The target is a phage tail assembly protein from Stappiaceae, possibly just one domain of it. Its binding site is a largely helical surface, rich in methionine, alanine and leucine and dotted with polar and charged side chains.

Target sequence: MAKPKSKDVKLEFPVEHDGREISVLTIRRMRAGDSLIAEGVESQAEAGFALLAELAGQPIEVIKALDLDDFAAASEAMASQMGKQSRALMKAMKQSDEAASPGGI

The starting design, an 80-residue minibinder: SVLAIAAELKRRVEERLRRYREKGISRLGEVIVVVVTPIFIIRLIERAEGETEEEHRRRMESKLRIIDEFLEKLAREARQ

Predicted complex (target, then binder):
């Protein structure tokens, strides 16, 4: 009935690490204990890399080597699996983008 | 530059997290902000056509206001 859900993110720009090519990240759902990963890091960016690396089961060096478009896709996959509060914050942030560019395209 | 704007946004988010921890923000709230913020930093790197540096900075401040409102809500709920 209740099975864990993960999301695959196909990389547009595969990453080579230790002689292996990584072309897909499989990002598992976040658990309550995973929040402890952020406690030991100095900066927001490093905490984000560490969290994504843990959920993807990859060394942090792989995450740091991602193309920015692939990093954004992986981050969105992670955020979408964190629950209602994460989705609500993402929605509010996207709505502010729409309000901020009434004449721009 | 867009990298300077992204770095400033990251710095301000971290400062806000430090301030809100004293108000009782939950660990989950902190993690949510840490995860969601990079998504929008990446979008802020690409300045919109015709957008000035000041307009770009205002977009960053708007994002920070939304984060502040989210954190304040979580802090209020934690006190209940």

The binder's second helix lies along the site, with its first and third helices also making contact. All structures and effects described here come from computation, and none was measured in an experiment. Each candidate makes one or more changes in the binder and is compared with the parent sequence, the best design up to that point.

Q: Thr37 has no steady target contact, while Lys63 packs against the target's Met93, hydrogen-bonds to its backbone and to Ser96, and forms a salt bridge with Asp97. What happens with serine in place of Thr37 and phenylalanine in place of Lys63?

A: The candidate is a far poorer predicted binder, with no reliable placement on the target. Phenylalanine cannot reproduce lysine's polar bonds, a plausible cause, though neither change is tested alone.

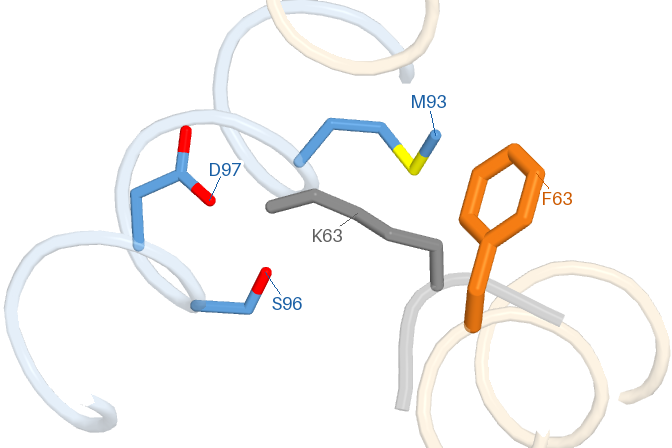
Phenylalanine (orange) in place of Lys63 (gray), overlaid on the parent's pose, with target residues Met93, Ser96 and Asp97 (blue). Dashes in these pictures mark polar contacts in a single prediction; some don't hold up in repeat predictions, and the text doesn't count them.

Q: Val35 rests against the target's Met78, Ala79 and Met82. How does methionine in place of Val35 fare?

A: Predicted binding is about the same, and the parent stays. The methionine keeps target Met78 but otherwise reaches Gly48 and Leu52, apparently trading one set of nonpolar contacts for another.

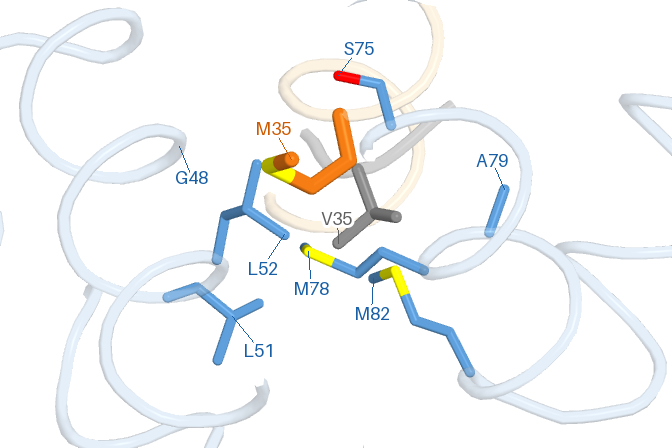
Methionine in place of Val35, with target Gly48, Leu52, Met78, Ala79 and Met82.

Q: Arg43 only grazes the target's Asp97. What does tyrosine in place of Arg43 do?

A: It is predicted to weaken binding. The ring packs against target Ala72, but the binder's Ile42 loses target Phe71. Removing a positive charge near acidic target residues may also be costly.

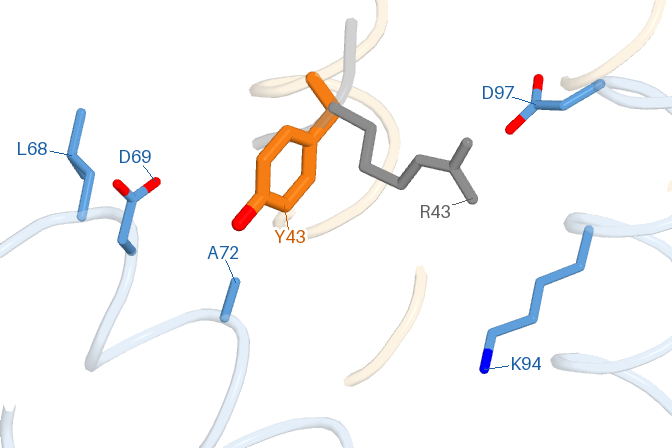
Tyrosine in place of Arg43, with target Asp69, Ala72 and Asp97.

Q: On the third helix, Ile66 contacts the target's Ala92 and Met93. What about valine in place of Ile66?

A: This candidate is a better predicted binder and becomes the parent sequence. Valine keeps both partners, while the binder's Ile32 gains target Leu89 and its Arg47 pairs with target Asp97. The smaller side chain may let the helices settle more snugly.

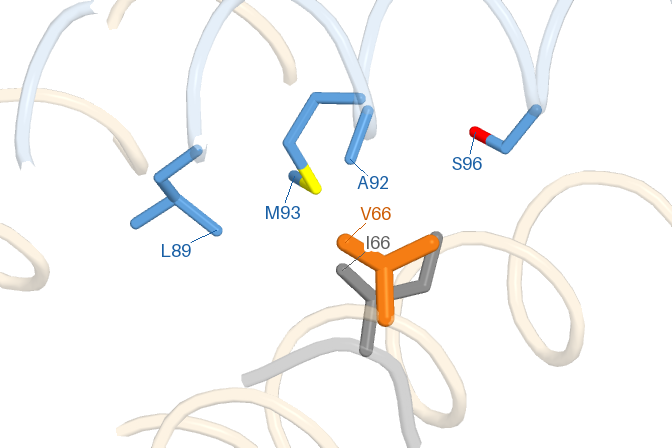
Valine in place of Ile66, with target Leu89, Ala92 and Met93.

Q: Leu74 makes only glancing contact with the target's Gln85. What follows from alanine in place of Leu74?

A: The calculation strongly disfavors it and finds no convincing complex. So faint a contact does not explain this; leucine may instead support the binder's own fold.

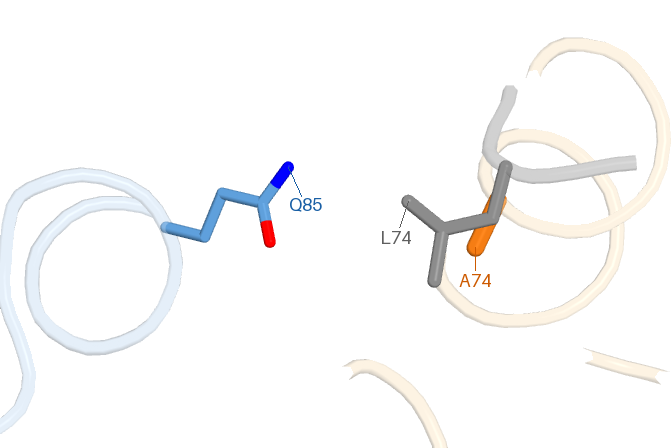
Alanine in place of Leu74, with target Gln85.

Q: Arg21, on the first helix, has no consistent contact with the target. How does tyrosine in place of Arg21 compare?

A: It is expected to be a much weaker binder, and its position on the target becomes uncertain. The interface contacts offer no explanation.

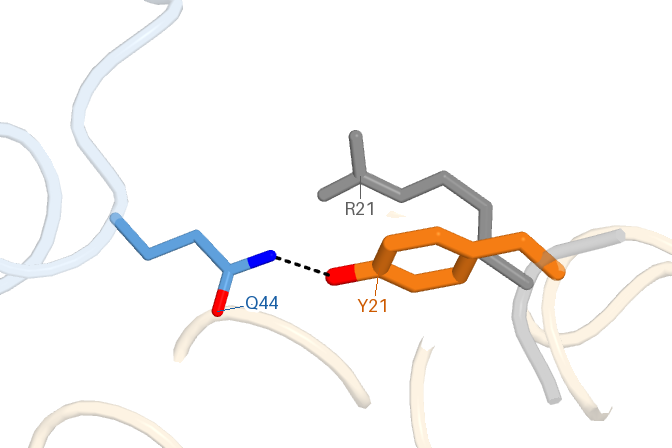
Tyrosine in place of Arg21, with target Gln44.

Q: In the current parent, Arg43 forms a salt bridge with the target's Glu76 and lies near the like-charged Lys94. What does tyrosine in place of Arg43 do here?

A: The change is predicted to diminish binding. Tyrosine packs on target Ala72, which the binder's Ile42 no longer touches, and the salt bridge is gone. Both tyrosine candidates suggest that a flexible, positive side chain suits this spot better than a ring.

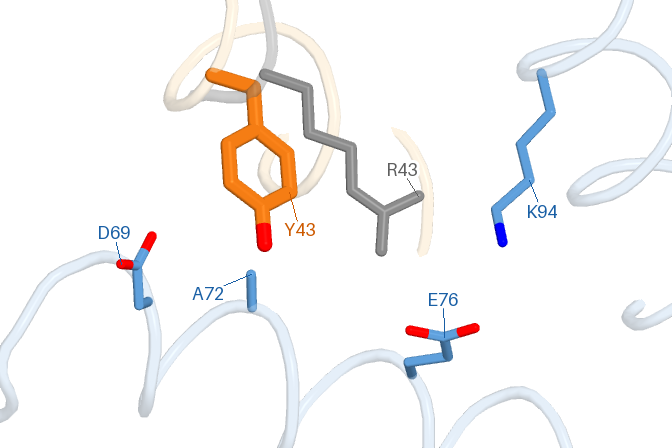
Tyrosine in place of Arg43, with target Ala72, Glu76 and Lys94.

Q: Ile32 nestles among the target's Met82, Gln85, Ser86 and Leu89. What is the effect of glutamine in place of Ile32?

A: Predicted binding falls sharply, and no dependable binding mode emerges. A polar amide is probably a poor substitute for a branched hydrocarbon between methionine and leucine.

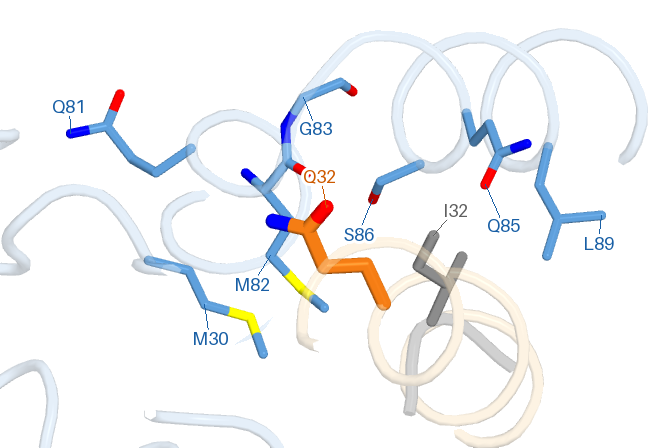
Glutamine in place of Ile32, overlaid on the parent's pose, with target Met82, Gln85, Ser86 and Leu89.

Q: Ile67 leans on the target's Met93. How does phenylalanine in place of Ile67 fare?

A: The result is a far poorer predicted binder that cannot be placed with confidence. Although still hydrophobic, the broad, rigid ring may not fit the space isoleucine fills.

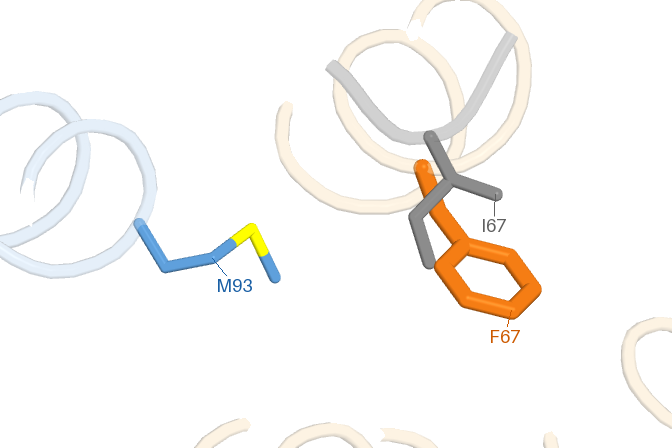
Phenylalanine in place of Ile67, with target Met93.

Q: Val36 packs against the target's Leu89 and Met90. What happens with tyrosine in place of Val36?

A: This is predicted to weaken binding greatly, leaving no well-defined complex. Tyrosine is much larger than valine and likely crowds the target helix.

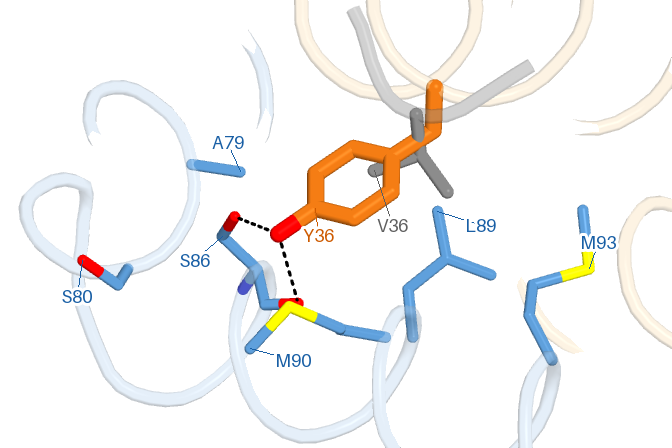
Tyrosine in place of Val36, with target Ser86, Leu89, Met90 and Met93.

Q: Val31 touches the target's Met30, Ser35 and Met82. What comes of serine in place of Val31?

A: The candidate is heavily disfavored by the calculation, which gives it no trustworthy position on the target. A small, polar side chain probably leaves the patch between the methionines poorly covered.

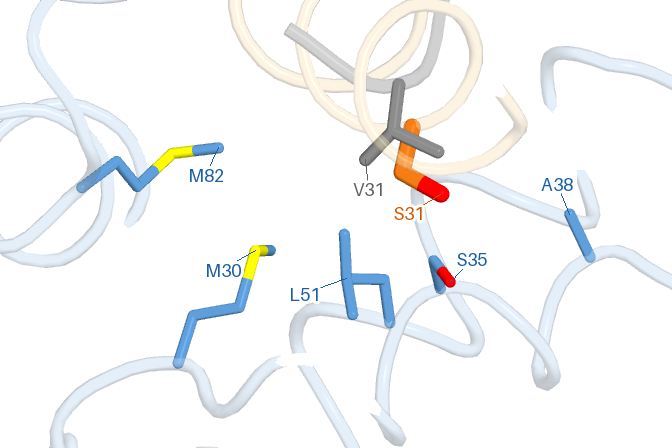
Serine in place of Val31, with target Met30, Ser35 and Met82.

Q: Leu74 still just brushes the target's Gln85. How does valine in place of Leu74 compare?

A: It is expected to be a far weaker binder. Valine brushes the same residue, and the binder even gains hydrogen bonds, from Glu14 to the backbone of target Gln44 and from Glu77 to target Gln85. Contacts therefore do not explain the drop. As with alanine, a shorter side chain may undermine the binder's internal packing.

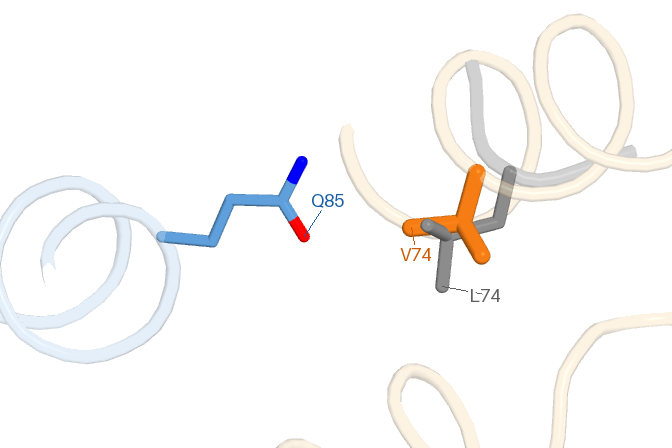
Valine in place of Leu74, with target Gln85.

Q: Val31 sits against the target's Met30, Ser35 and Met82, and Ile42 against its Leu68, Phe71 and Ala72. What about leucine in place of Val31 together with alanine in place of Ile42?

A: The pair is predicted to boost binding, and both changes enter the parent sequence. Leu31 packs on target Ser35 and Ala38, while Ala42 makes no steady contact. The binder's Ile39, Arg43 and Ser62 gain target Met90, Asp97 and Ser96, respectively, though its Ile32 loses target Leu89. Shifting bulk along the helix may improve its seating, but neither change can be credited alone.

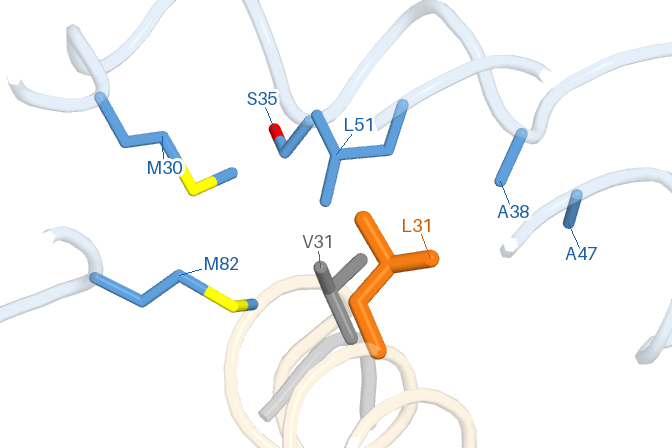
Leucine in place of Val31, with target Met30, Ser35, Ala38 and Met82.

Q: Arg27 now only skims the target's Ser35 and Glu39. What does asparagine in place of Arg27 do?

A: The calculation shows no clear preference, so arginine remains. Asparagine hydrogen-bonds to target Glu39, a gain perhaps offset by the binder's lost contacts with target Met90, Ser96 and Asp97.

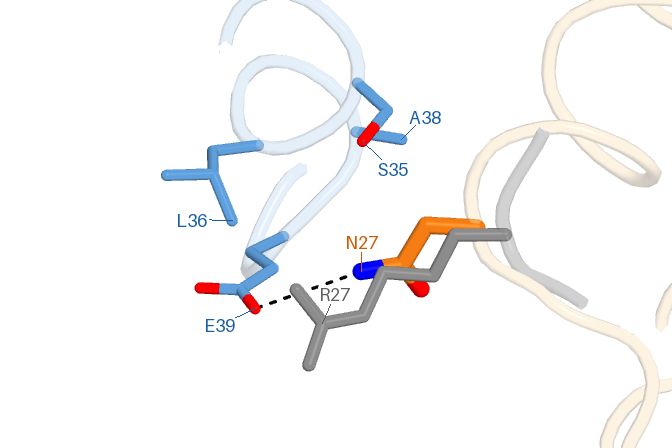
Asparagine in place of Arg27, with target Ser35 and Glu39.

Q: Pro38, within the second helix, packs against the target's Phe71. What is the effect of asparagine in place of Pro38?

A: The change is favored by the calculation and is carried forward. Asparagine keeps the Phe71 contact. The binder's Ile32, Val36 and Ala42 gain target Leu89, Met93 and Ala72, respectively, while its Val35 and Phe40 lose some packing. Proline cannot donate a backbone hydrogen bond, so replacing it may let the helix relax against the target.

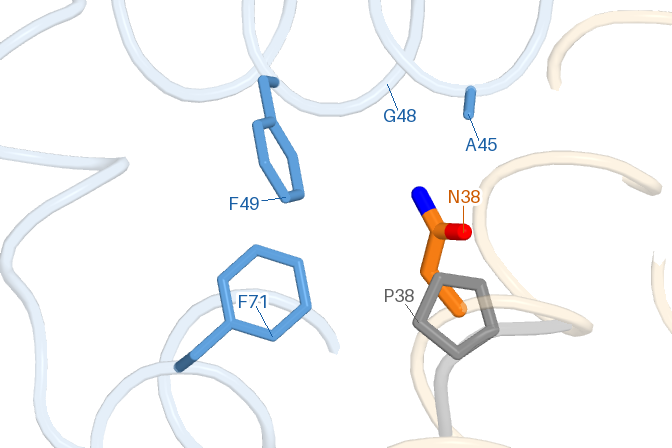
Asparagine in place of Pro38, with target Gly48, Phe49 and Phe71.

Q: Ile67 lies against the target's Met93. What happens with serine in place of Ile67?

A: A much weaker binder is expected, with no credible arrangement of the two chains. Since both a small polar group and a large ring fare badly, this position seems to need a nonpolar side chain of about isoleucine's size and shape.

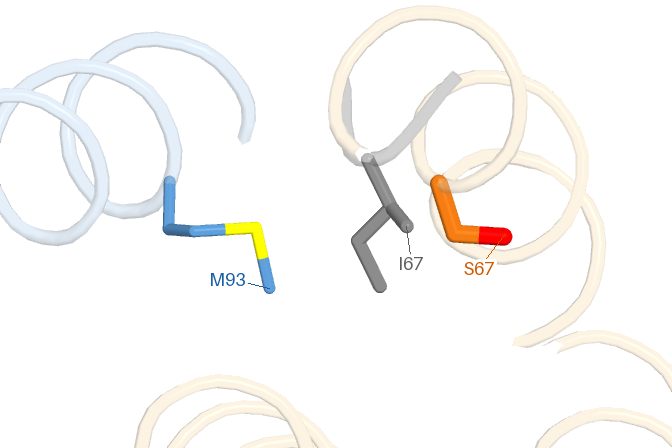
Serine in place of Ile67, overlaid on the parent's pose, with target Met93.

Q: Glu46 contacts the target's Asp69, which is also negatively charged. How does serine in place of Glu46 fare?

A: It is predicted to strengthen binding, making this candidate the new parent sequence. Serine hydrogen-bonds to target Asp69 and packs against Leu68, while the binder's Ala42 moves from target Ala72 to Phe71. The likely benefit is that charge repulsion gives way to a hydrogen bond.

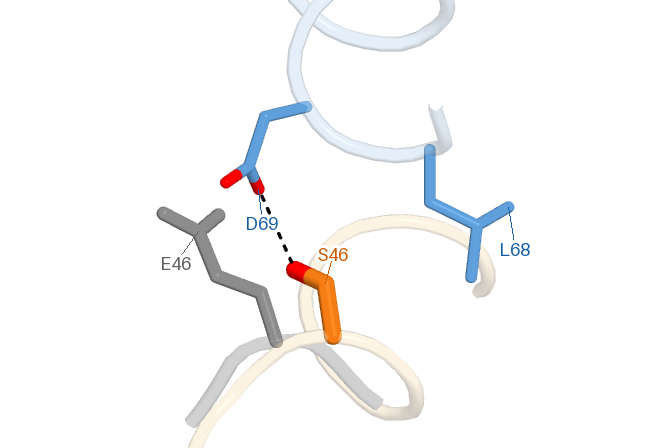
Serine in place of Glu46, with target Leu68 and Asp69.

Q: Leu31 packs against the target's Ser35 and Ala38. What follows from alanine in place of Leu31?

A: The candidate is a poorer predicted binder. Alanine scarcely reaches target Met30, Leu51 and Met82. Together with the serine result, this suggests that the position needs nonpolar bulk.

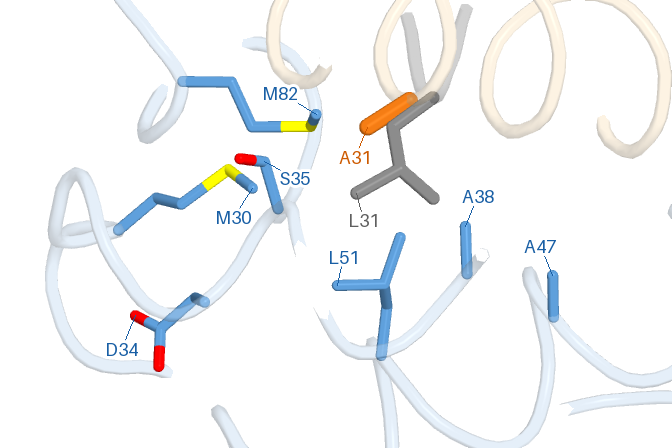
Alanine in place of Leu31, with target Met30, Ser35, Ala38, Leu51 and Met82.

Q: Val34 touches the target's Gln44, and Ala42 its Phe71. What about phenylalanine in place of Val34 along with valine in place of Ala42?

A: Predicted binding is essentially unchanged, and the parent is retained. Phe34 packs on target Gln44 and Ala45, while Val42 has no lasting contact. The binder shifts, gaining hydrogen bonds to target Gln44 and the Val41 backbone but losing a salt bridge to Glu39 and packing on Ser35 and Gln85. These effects may simply cancel.

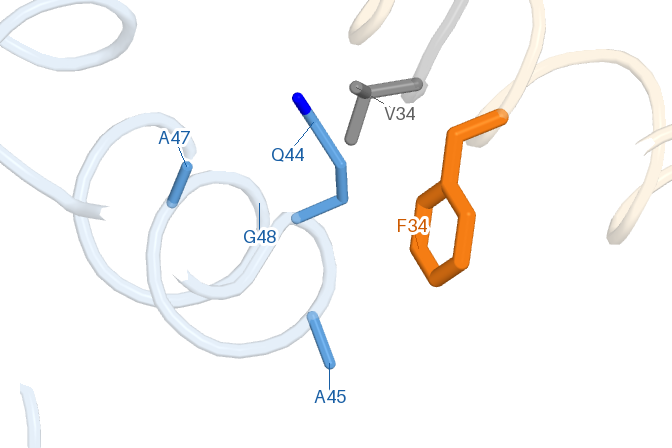
Phenylalanine in place of Val34, with target Gln44, Ala45 and Ala47.

The best design overall carries leucine in place of Val31, asparagine in place of Pro38, alanine in place of Ile42, serine in place of Glu46 and valine in place of Ile66. It is a far better predicted binder than the starting design, and its interface is modelled with confidence.

Final sequence: SVLAIAAELKRRVEERLRRYREKGISRLGELIVVVVTNIFIARLISRAEGETEEEHRRRMESKLRVIDEFLEKLAREARQ

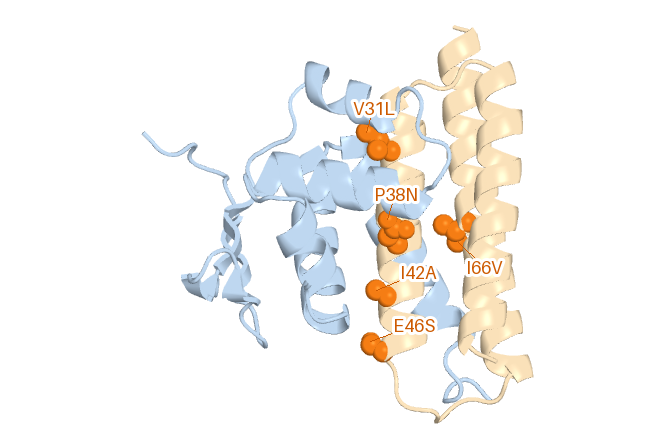
The whole final complex, with the target in pale blue, the binder in pale orange and side chains that differ from the start as orange spheres.

For this target, the predictions favor a second helix lined with medium-sized aliphatic side chains. The binder's Leu31 covers target Ser35 and Ala38, and its Ile32, Val35, Val36 and Ile39 follow the target surface from Ser75 to Met93. On the third helix, the binder's Val66 meets target Ala92 and Met93, and its Phe70 meets Gln85 and Leu89. Facing target Phe71, asparagine is preferred to proline at binder position 38, and a small alanine is accommodated at 42.

Around this core, the predictions favor complementary polar groups: the binder's Arg43 opposite target Glu76, and a neutral hydrogen-bond donor at binder position 46 opposite Asp69. Lys63 by target Ser96 and Asp97 looks worth keeping, although it was changed only as part of a pair. Binder positions 27 and 35 show some latitude.

The calculations argue against small side chains at binder position 31, a polar one at 32, aromatic rings at 36, 43 or 67, serine at 67, and a negative charge at 46. They also favor leaving the binder's Arg21 and Leu74 alone, since residues that hardly meet the target can still matter greatly to predicted binding.